# Minibinder against an enoyl-CoA hydratase/isomerase family protein

Target, an enoyl-CoA hydratase/isomerase family protein from Caballeronia humi: MSLTLEKRDGIAIVTLDRPPVNALTLALYSEIADLFENLGKELDVHCAIFTGAGNRAFCAGLDLNEFLSATPEQDPERAAIVRRTFSAVYRCPIPVIAAVNGPALGAGSVLATVCDIRIAASNARFGTPEINVGRCGGAAHHGRLIPQGALRRMYFTGEPIGAQEAFRLGLIDEVVEPEDLMTTALRLAAKIAA
Starting design, an 80-residue minibinder: GIEELKDLFKAVEGMDDEDEAVAYAQEIIKIIKARLAELDDDDDDDDDDDKKEAERLRRLLAYIKAFLKNFYGIDADDNQ

Structure prediction before any mutation:
Amino acid sequence: MSLTLEKRDGIAIVTLDRPPVNALTLALYSEIADLFENLGKELDVHCAIFTGAGNRAFCAGLDLNEFLSATPEQDPERAAIVRRTFSAVYRCPIPVIAAVNGPALGAGSVLATVCDIRIAASNARFGTPEINVGRCGGAAHHGRLIPQGALRRMYFTGEPIGAQEAFRLGLIDEVVEPEDLMTTALRLAAKIAA
Amino acid sequence: GIEELKDLFKAVEGMDDEDEAVAYAQEIIKIIKARLAELDDDDDDDDDDDKKEAERLRRLLAYIKAFLKNFYGIDADDNQ
Repeated sequence: MSLTLEKRDGIAIVTLDRPPVNALTLALYSEIADLFENLGKELDVHCAIFTGAGNRAFCAGLDLNEFLSATPEQDPERAAIVRRTFSAVYRCPIPVIAAVNGPALGAGSVLATVCDIRIAASNARFGTPEINVGRCGGAAHHGRLIPQGALRRMYFTGEPIGAQEAFRLGLIDEVVEPEDLMTTALRLAAKIAA
Repeated sequence: GIEELKDLFKAVEGMDDEDEAVAYAQEIIKIIKARLAELDDDDDDDDDDDKKEAERLRRLLAYIKAFLKNFYGIDADDNQ
């Protein structure tokens, strides 16, 4: 299973688990959308944490096979799946905390951005630009959180920003050591769920 | 071809050792660049298969470069 949901004490823990780097197939995009669209129907869930499994990444973005298989004919359908997924997380009726456990690349960075709150491990990196990225709304989502100059620099250079720089720019709300990430996220979620 | 290079890079994504992963990814980049040089006839409208392969190879190259930069902090400033 590439997406898991654990519920405890009013908190939903949503884990993206697709080894080795939690890359997104189109099917996994749809699973995320379905999960977050239905999360408000859970009677005893008041806050969600969204995180990546393993120790290599939060989410590396679109799967390589999916990326290479894209054709002009499929572009509108794929874009619709991606937009639905970002909207499902962004519009989730309960608060969503991104616990960014490692690198968040492309769509992975956008998934963190569309959550309400972001806590990042000190080894996290946020890489938004791909050389040909632009059509799925990623720049607009990042533009809600960071200054235009910084955003344009990321897109023009393709350079990721580290957790401390992301905190300085306002992209994330707290930086912690990796071993403290889930404890910190759970403590905040408990306050929200209370 | 491109399927073999794709499969090689998927193996790189799974490597635990950073030095090994970077070294293999850089070798894959070298192979892609060499093949693109063989196919670099952007004005050859008579060979659609070569044009399609070159486009897919450029996309694979971009993906690998982004991976190295974002995961390992390596600027794979290749000689484009």

All structures and binding outcomes on this page are computed predictions, not measurements.

## E13D, A62Y, F71W

The starting design is the first current lead. Near the end of its helix 1, E13 makes a backbone hydrogen bond to the target's R56. In helix 3, A62 has no steady contact, while F71 sits among the target's V21, A57, A60, P103 and L105.

Against the target, the E13D, A62Y, F71W variant is predicted to perform far worse than the current lead, which stays. The model finds no reliable placement for it, so there are no new contacts to read. Tryptophan is bulkier than phenylalanine and may not fit at position 71, but the three mutations are not separated.

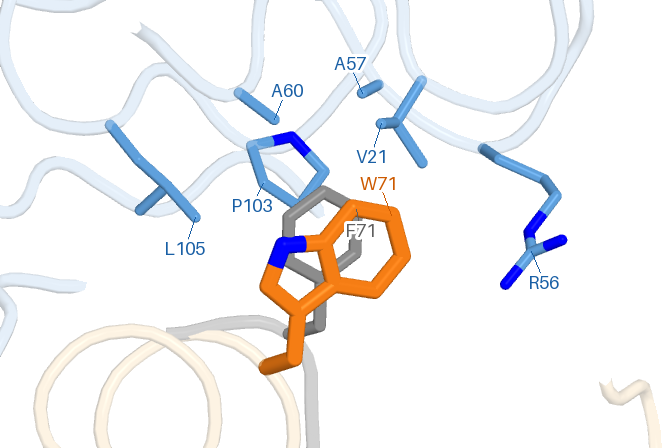
Close-up of F71W, with the old side chain in gray, the new one in orange and the target's V21, R56, A57, A60, P103 and L105 in blue. Throughout, dashed lines are the polar contacts of just the one model drawn; the description keeps to bonds found in a majority of the models.

## K69N, N70L, F71I

These three neighbors lie late in helix 3. K69's side chain hydrogen-bonds to the backbone of the target's T157 and lies along G158 and E159. N70 touches L105 and P160, and F71 fills the pocket described above.

Seemingly, this variant's predicted affinity for the target is lower than that of the current lead, which is kept. N69 and L70 both engage the target's R125, and L70 also meets P103 and L105. I71, however, keeps only P103. Isoleucine is smaller than phenylalanine and has no ring, which probably costs nonpolar contact here.

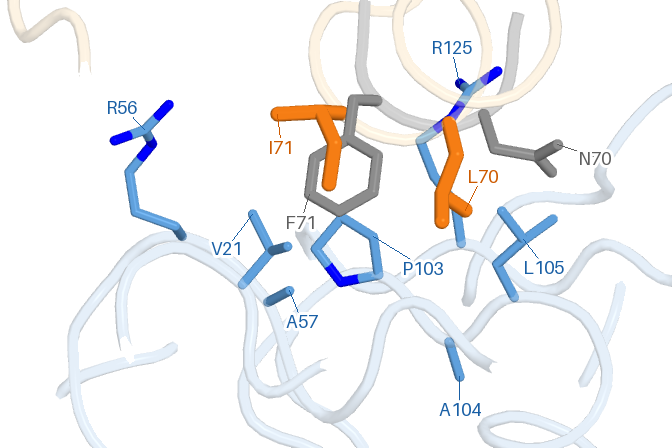
Close-up of N70L and F71I beside the target's V21, R56, A57, P103, A104, L105 and R125.

## K6Y, K10S, R59I

In helix 1, K6 lies over the target's L64, N65 and L68 and hydrogen-bonds to N65; K10 only grazes L64 and N65. In helix 3, R59 uses its side chain to hydrogen-bond to the backbone of F67 and A70, and rests on F67.

Incorporating K6Y, K10S and R59I is predicted to reduce affinity, so none is carried forward. Y6 still meets N65 and L68, S10 has no steady contact, and I59 turns to L68 and I131. A likely factor is that isoleucine's side chain cannot hydrogen-bond as arginine's does.

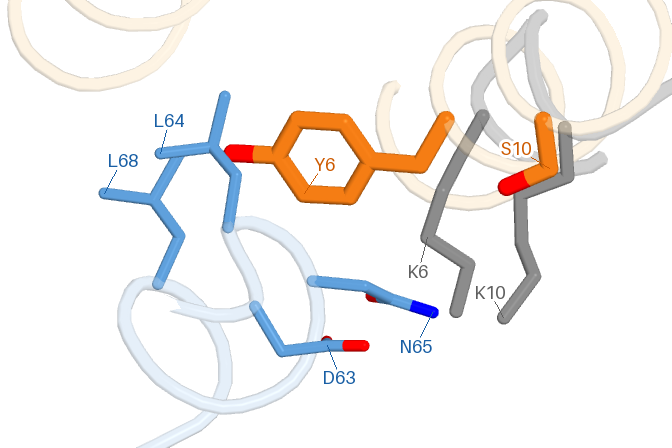
Close-up of K6Y and K10S beside the target's D63, L64, N65 and L68.

## L60Y, Y63F, F71H

All three positions are in helix 3. L60 rests on the target's L64 and L68. Y63 hydrogen-bonds through its side chain to the backbone of L62 and L64 while covering D63, L64 and F67. F71 still occupies its nonpolar pocket.

Following L60Y, Y63F and F71H, this binder is expected to bind the target much less tightly, and the current lead stands. The model does not settle on a credible pose. One plausible contributor is Y63F: phenylalanine keeps the ring but lacks the hydroxyl needed for side-chain hydrogen bonds.

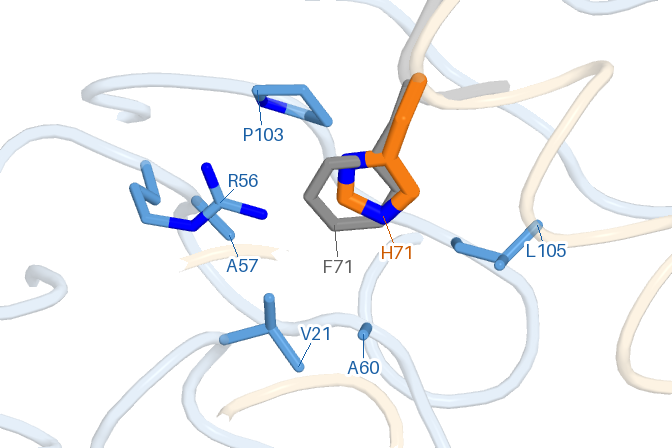
Close-up of F71H, laid onto the earlier design's pose, beside the target's V21, R56, A57, A60, P103 and L105.

## K6Y, E13I, G14H

This set stays within helix 1. K6 covers the target's L64, N65 and L68, with a hydrogen bond to N65. E13 offers its backbone to the target's R56, and G14 lightly touches P20.

My guess, from the predictions, is that K6Y, E13I and G14H together weaken binding greatly; the lead is unchanged. Again there is no dependable pose. Histidine puts a sizeable side chain where glycine has none, so crowding near P20 is possible, though the other two mutations could also be responsible.

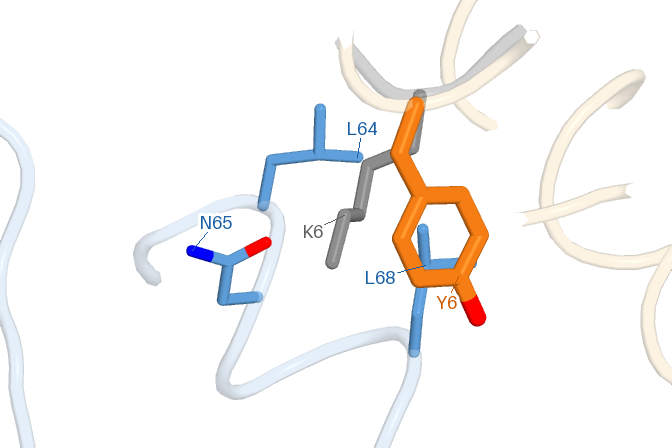
Close-up of K6Y beside the target's L64, N65 and L68.

## F9I, K10D, R59K

F9 and K10, in helix 1, have only light contact with the target: F9 with L64, K10 with L64 and N65. R59, in helix 3, hydrogen-bonds to the backbone of F67 and A70 and lies on F67.

Against the target, the F9I, K10D, R59K variant is predicted to perform worse than the current lead and is dropped. I9 gains firmer contact with L64, D10 grazes P20, and K59 touches F67 and L68 without arginine's hydrogen bonds. Elsewhere, K6 loses L64 and N65. The lost polar contacts probably matter, but no single mutation can be blamed.

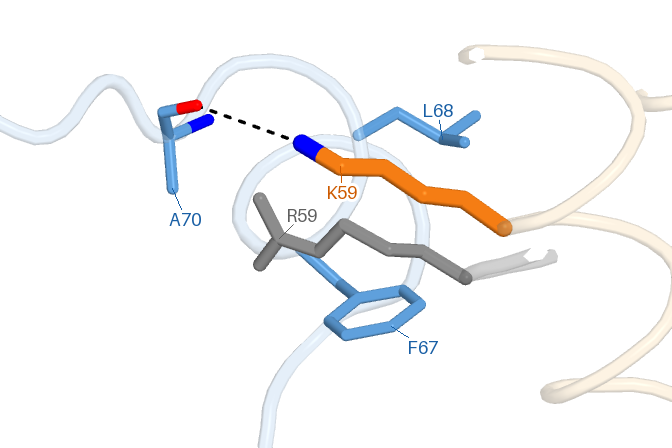
Close-up of R59K beside the target's F67, L68 and A70.

## R59I, Y63V

Both residues anchor helix 3 through side-chain hydrogen bonds to the target's backbone: R59 at F67 and A70, Y63 at L62 and L64. Y63 also covers D63, L64 and F67.

Seemingly, the R59I, Y63V variant's predicted affinity for the target is far lower than the current lead's, and the lead remains. No pose can be trusted here. Both replacements are nonpolar and cannot form side-chain hydrogen bonds, which may explain the drop.

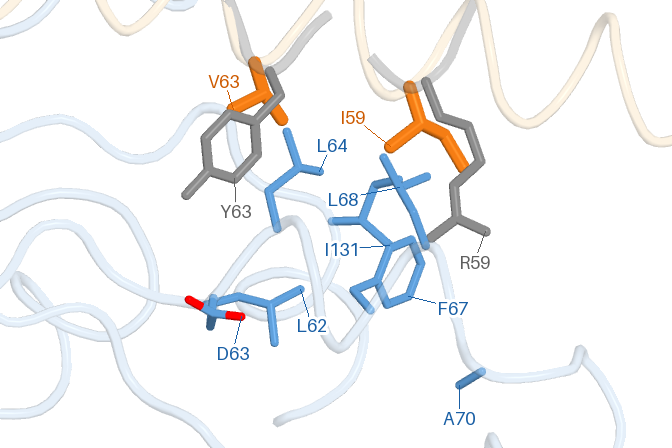
Close-up of R59I and Y63V beside the target's L62, D63, L64, F67, L68, A70 and I131.

## R59N, F71H, G73L

R59 hydrogen-bonds to the backbone of the target's F67 and A70, and F71 lies against V21, A57, A60, P103 and L105. G73, in the loop after helix 3, just reaches R125.

Incorporating R59N, F71H and G73L is predicted to reduce affinity sharply, so the lead is retained. The model gives no usable pose. Histidine is more polar than phenylalanine, which may suit this nonpolar pocket poorly, but its share of the effect is unknown.

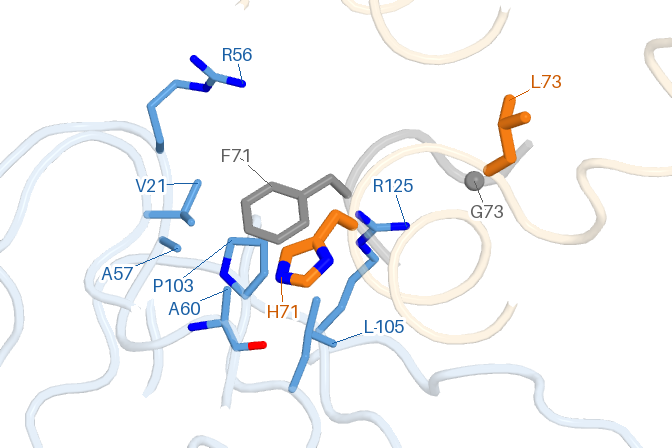
Close-up of F71H and G73L beside the target's V21, R56, A57, A60, P103, L105 and R125.

## E13F, M15V

E13, at the end of helix 1, and M15, in the following loop, each make a backbone hydrogen bond to the target's R56.

Following E13F and M15V, this binder is predicted to bind the target about as tightly as the current lead, which is kept. Both backbone bonds survive, and F13 adds contact with V21 and L64. The whole pose shifts: I2 and L5 reach L68, while K6, R59 and Y63 each lose a hydrogen bond. New nonpolar contact may roughly offset those losses.

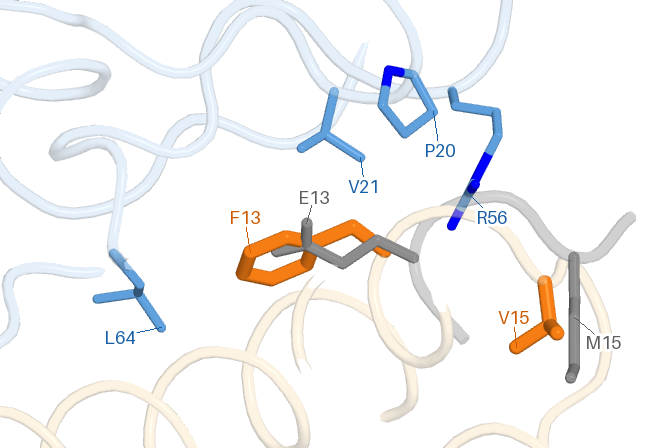
Close-up of E13F and M15V beside the target's P20, V21, R56 and L64.

## E13Q, K69M

E13 contributes its backbone hydrogen bond to the target's R56. K69, in helix 3, hydrogen-bonds to the backbone of T157 and lies along G158 and E159.

My guess, from the predictions, is that E13Q and K69M together strengthen binding. Both are carried forward in a new current lead. Q13 keeps the backbone bond and touches V21; M69 gives up the bond to T157 but rests on E159 and P160. Binder D16 also forms a salt bridge with the target's R56. Uncharged methionine may suit P160 better than lysine, though the two mutations are not separated.

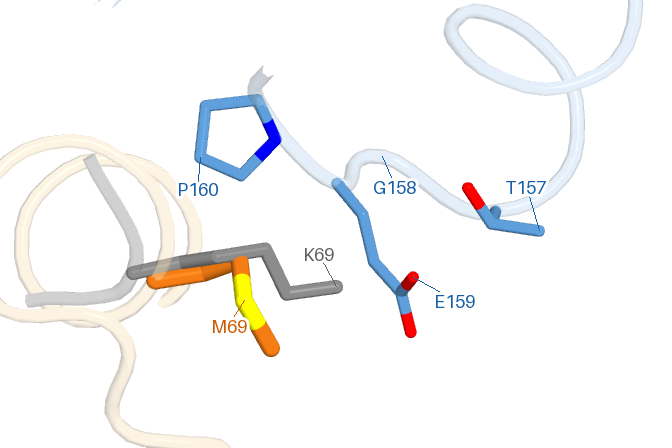
Close-up of K69M beside the target's T157, G158, E159 and P160.

## R56Y, R59K, F71T

In helix 3 of the new lead, the binder's R56 brushes the target's L68. R59 hydrogen-bonds to the backbone of F67 and rests on it. F71 contacts the target's V21, R56, A57, P103 and L105.

Against the target, the R56Y, R59K, F71T variant is predicted to perform far worse than the current lead, which stays. Y56 sits more firmly on L68, and K59 holds F67, L68 and the backbone of A70. T71, though, only skims L105 and R125. Threonine is smaller and more polar than phenylalanine, so a poorly filled pocket is a reasonable suspect.

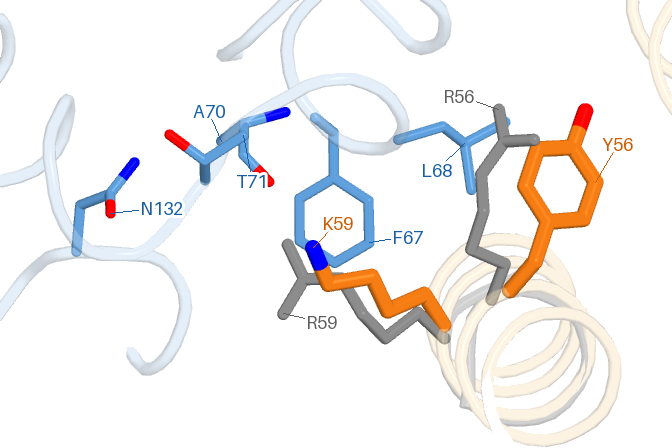
Close-up of R59K and R56Y beside the target's F67, L68, A70, T71 and N132.

## K10W, R56M, M69N

K10 and the binder's R56 have only slight contact, K10 with the target's P20, L64 and N65, R56 with L68. M69 rests on E159 and P160.

Seemingly, this variant's predicted affinity for the target is about the same as the current lead's, and no mutation is adopted. W10 merely grazes P20, M56 settles on L68, and N69 hydrogen-bonds through its side chain to the backbone of G158. A polar contact may be standing in for methionine's nonpolar one.

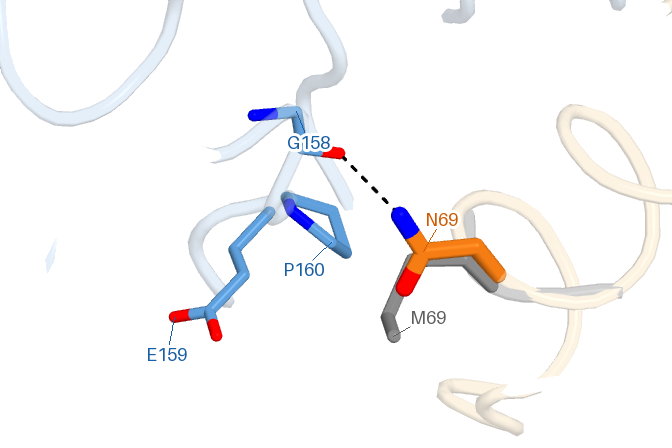
Close-up of M69N beside the target's G158, E159 and P160.

## K10L, D41E, A62F

K10, in helix 1, lightly touches the target's P20, L64 and N65. D41, in helix 2, and A62, in helix 3, have no steady contact.

Incorporating K10L, D41E and A62F is predicted to boost affinity, and all three join the current lead. L10 now rests on L64, and F62 reaches F67 and E130; E41 still touches nothing. The D16 salt bridge disappears. Added nonpolar contact from L10 and F62 is the likely reason, without showing which matters more.

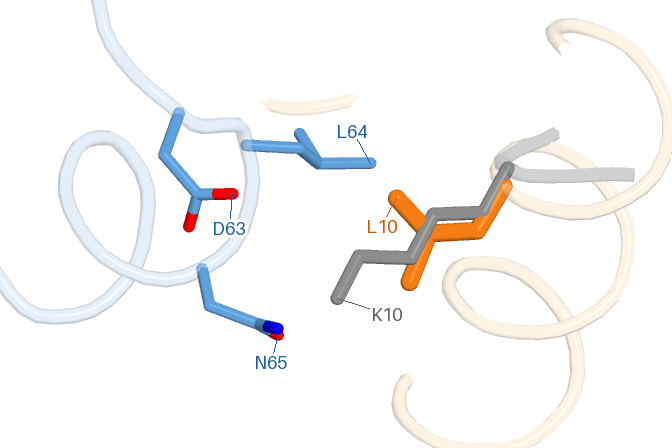
Close-up of K10L beside the target's D63, L64 and N65.

## Q13M, N70G

Q13 touches the target's V21 and makes the backbone hydrogen bond to R56. N70, late in helix 3, lies against L105 and P160.

Following Q13M and N70G, this binder is predicted to bind the target about as tightly as the current lead, which is unchanged. M13 keeps the backbone bond but moves its side chain to L64. G70 has no side chain to offer, yet its backbone hydrogen-bonds to R125. These gains and losses may simply balance.

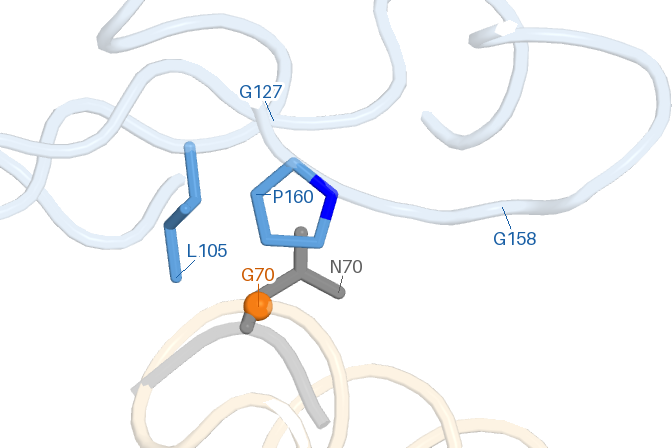
Close-up of N70G beside the target's L105, G127, G158 and P160.

## K6I, N70G, F71M

K6 lies over the target's L64, N65 and L68 and hydrogen-bonds to N65. N70 touches L105 and P160, and F71 contacts V21, R56, A57, P103 and L105.

My guess, from the predictions, is that K6I, N70G and F71M together strengthen binding, and all three enter the current lead. I6 focuses on L68, G70 has only slight contact, and M71 keeps P103 and L105. Y72 gains a hydrogen bond to the target's R56. The count of direct contacts falls, so they don't fully explain the gain; nonpolar I6 and M71 do at least suit their neighbors.

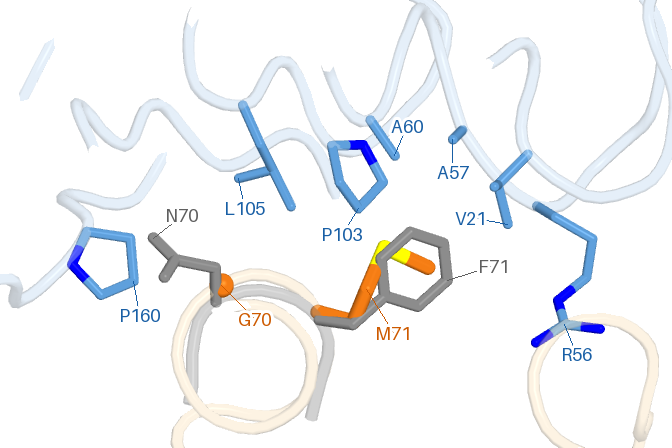
Close-up of F71M and N70G beside the target's V21, R56, A57, A60, P103, L105 and P160.

## R59K, G73D, A76V

R59 hydrogen-bonds to the backbone of the target's F67 and rests on that residue. G73 lightly touches R125, and A76, in the C-terminal loop, has no steady contact.

Against the target, the R59K, G73D, A76V variant is predicted to perform about on par with the current lead, which is kept. K59 hydrogen-bonds to the backbone of F67, L68 and A70, and D73 forms a salt bridge with R125. D16 regains its salt bridge to the target's R56, but Y72 loses its hydrogen bond there. The new polar contacts bring no clear predicted benefit.

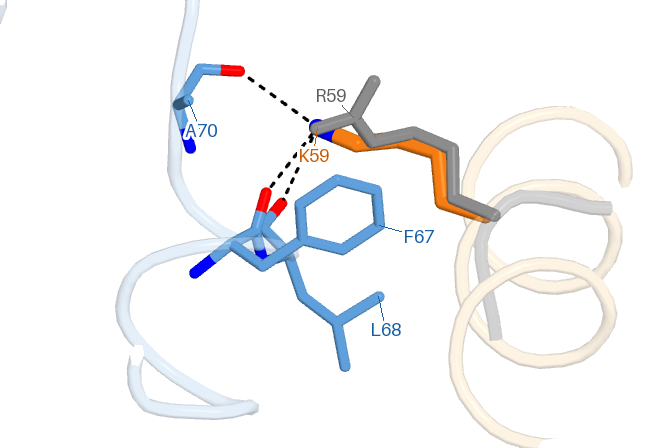
Close-up of R59K beside the target's F67, L68 and A70.

## R56E, Y63N, M69F

The binder's R56 brushes the target's L68. Y63 hydrogen-bonds to the backbone of L62 and L64 and covers D63, L64 and F67. M69 rests on E159 and P160.

Seemingly, this variant's predicted affinity for the target is much lower than the current lead's, so the lead holds. No believable pose emerges. Asparagine lacks tyrosine's aromatic ring, a probable loss against L64 and F67, but the other mutations may contribute.

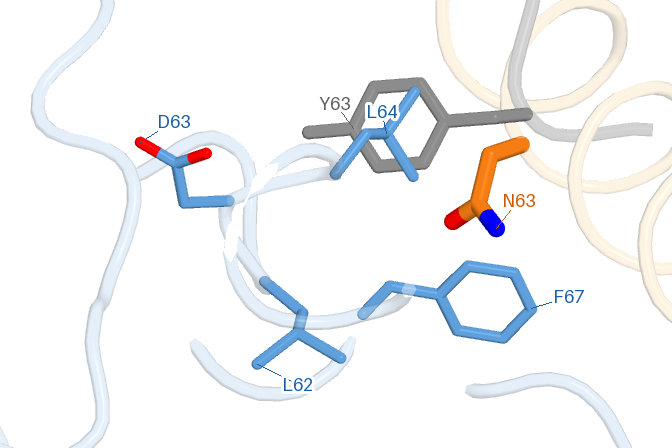
Close-up of Y63N beside the target's L62, D63, L64 and F67.

## Final design

The overall best is the lead carrying K6I, K10L, E13Q, D41E, A62F, K69M, N70G and F71M. It is predicted to bind far better than the starting design.

Final sequence: GIEELIDLFLAVQGMDDEDEAVAYAQEIIKIIKARLAELDEDDDDDDDDDKKEAERLRRLLFYIKAFLMGMYGIDADDNQ

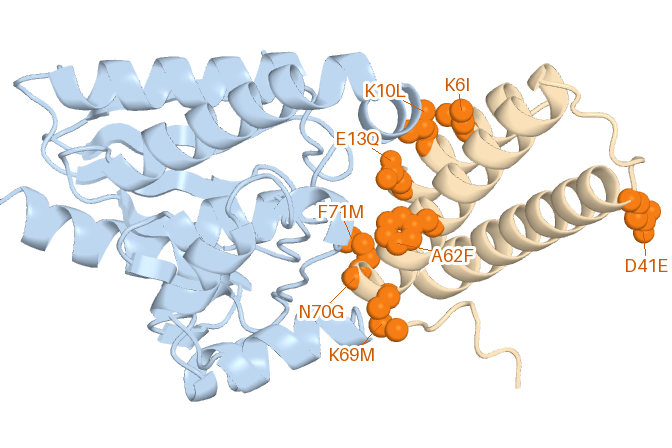
The whole final complex, with the target in pale blue, the binder in pale orange and the side chains that differ from the start as orange spheres.

## What this target wants from a binder

The predictions favor a helix 3 that keeps Y63, whose ring covers the target's L64 and F67 and whose side chain hydrogen-bonds to nearby backbone. Phenylalanine, valine and asparagine there all appear in much weaker variants, though always with other mutations. Position 59 favors a basic side chain that can hydrogen-bond to the backbone around F67. Arginine is the safest choice; lysine gives mixed results, and isoleucine and asparagine appear only in weaker variants.

Position 71 favors a large nonpolar side chain against P103 and L105. Phenylalanine and methionine both serve, while tryptophan, histidine, threonine and isoleucine all occur in losing combinations. At 69, methionine against E159 and P160 looks good; asparagine is less consistent, and phenylalanine appears once, in a much weaker variant. Glycine is tolerated at 70.

On helix 1, nonpolar residues at 6 and 10 suit L68 and L64, with isoleucine and leucine in the final design. Tyrosine at 6 does poorly in both its combinations. Position 13 mostly serves through its backbone bond to the target's R56, so several side chains are tolerated, with glutamine in the final design. Phenylalanine at 62 adds useful nonpolar contact, whereas tyrosine there appears only in a much weaker variant.

Overall, the predictions favor nonpolar side chains over the target's leucines and prolines, plus a few well-placed hydrogen bonds to its backbone. They advise against disturbing Y63 or putting small or polar residues at 71. Because mutations were tested in groups, each of these lessons remains provisional.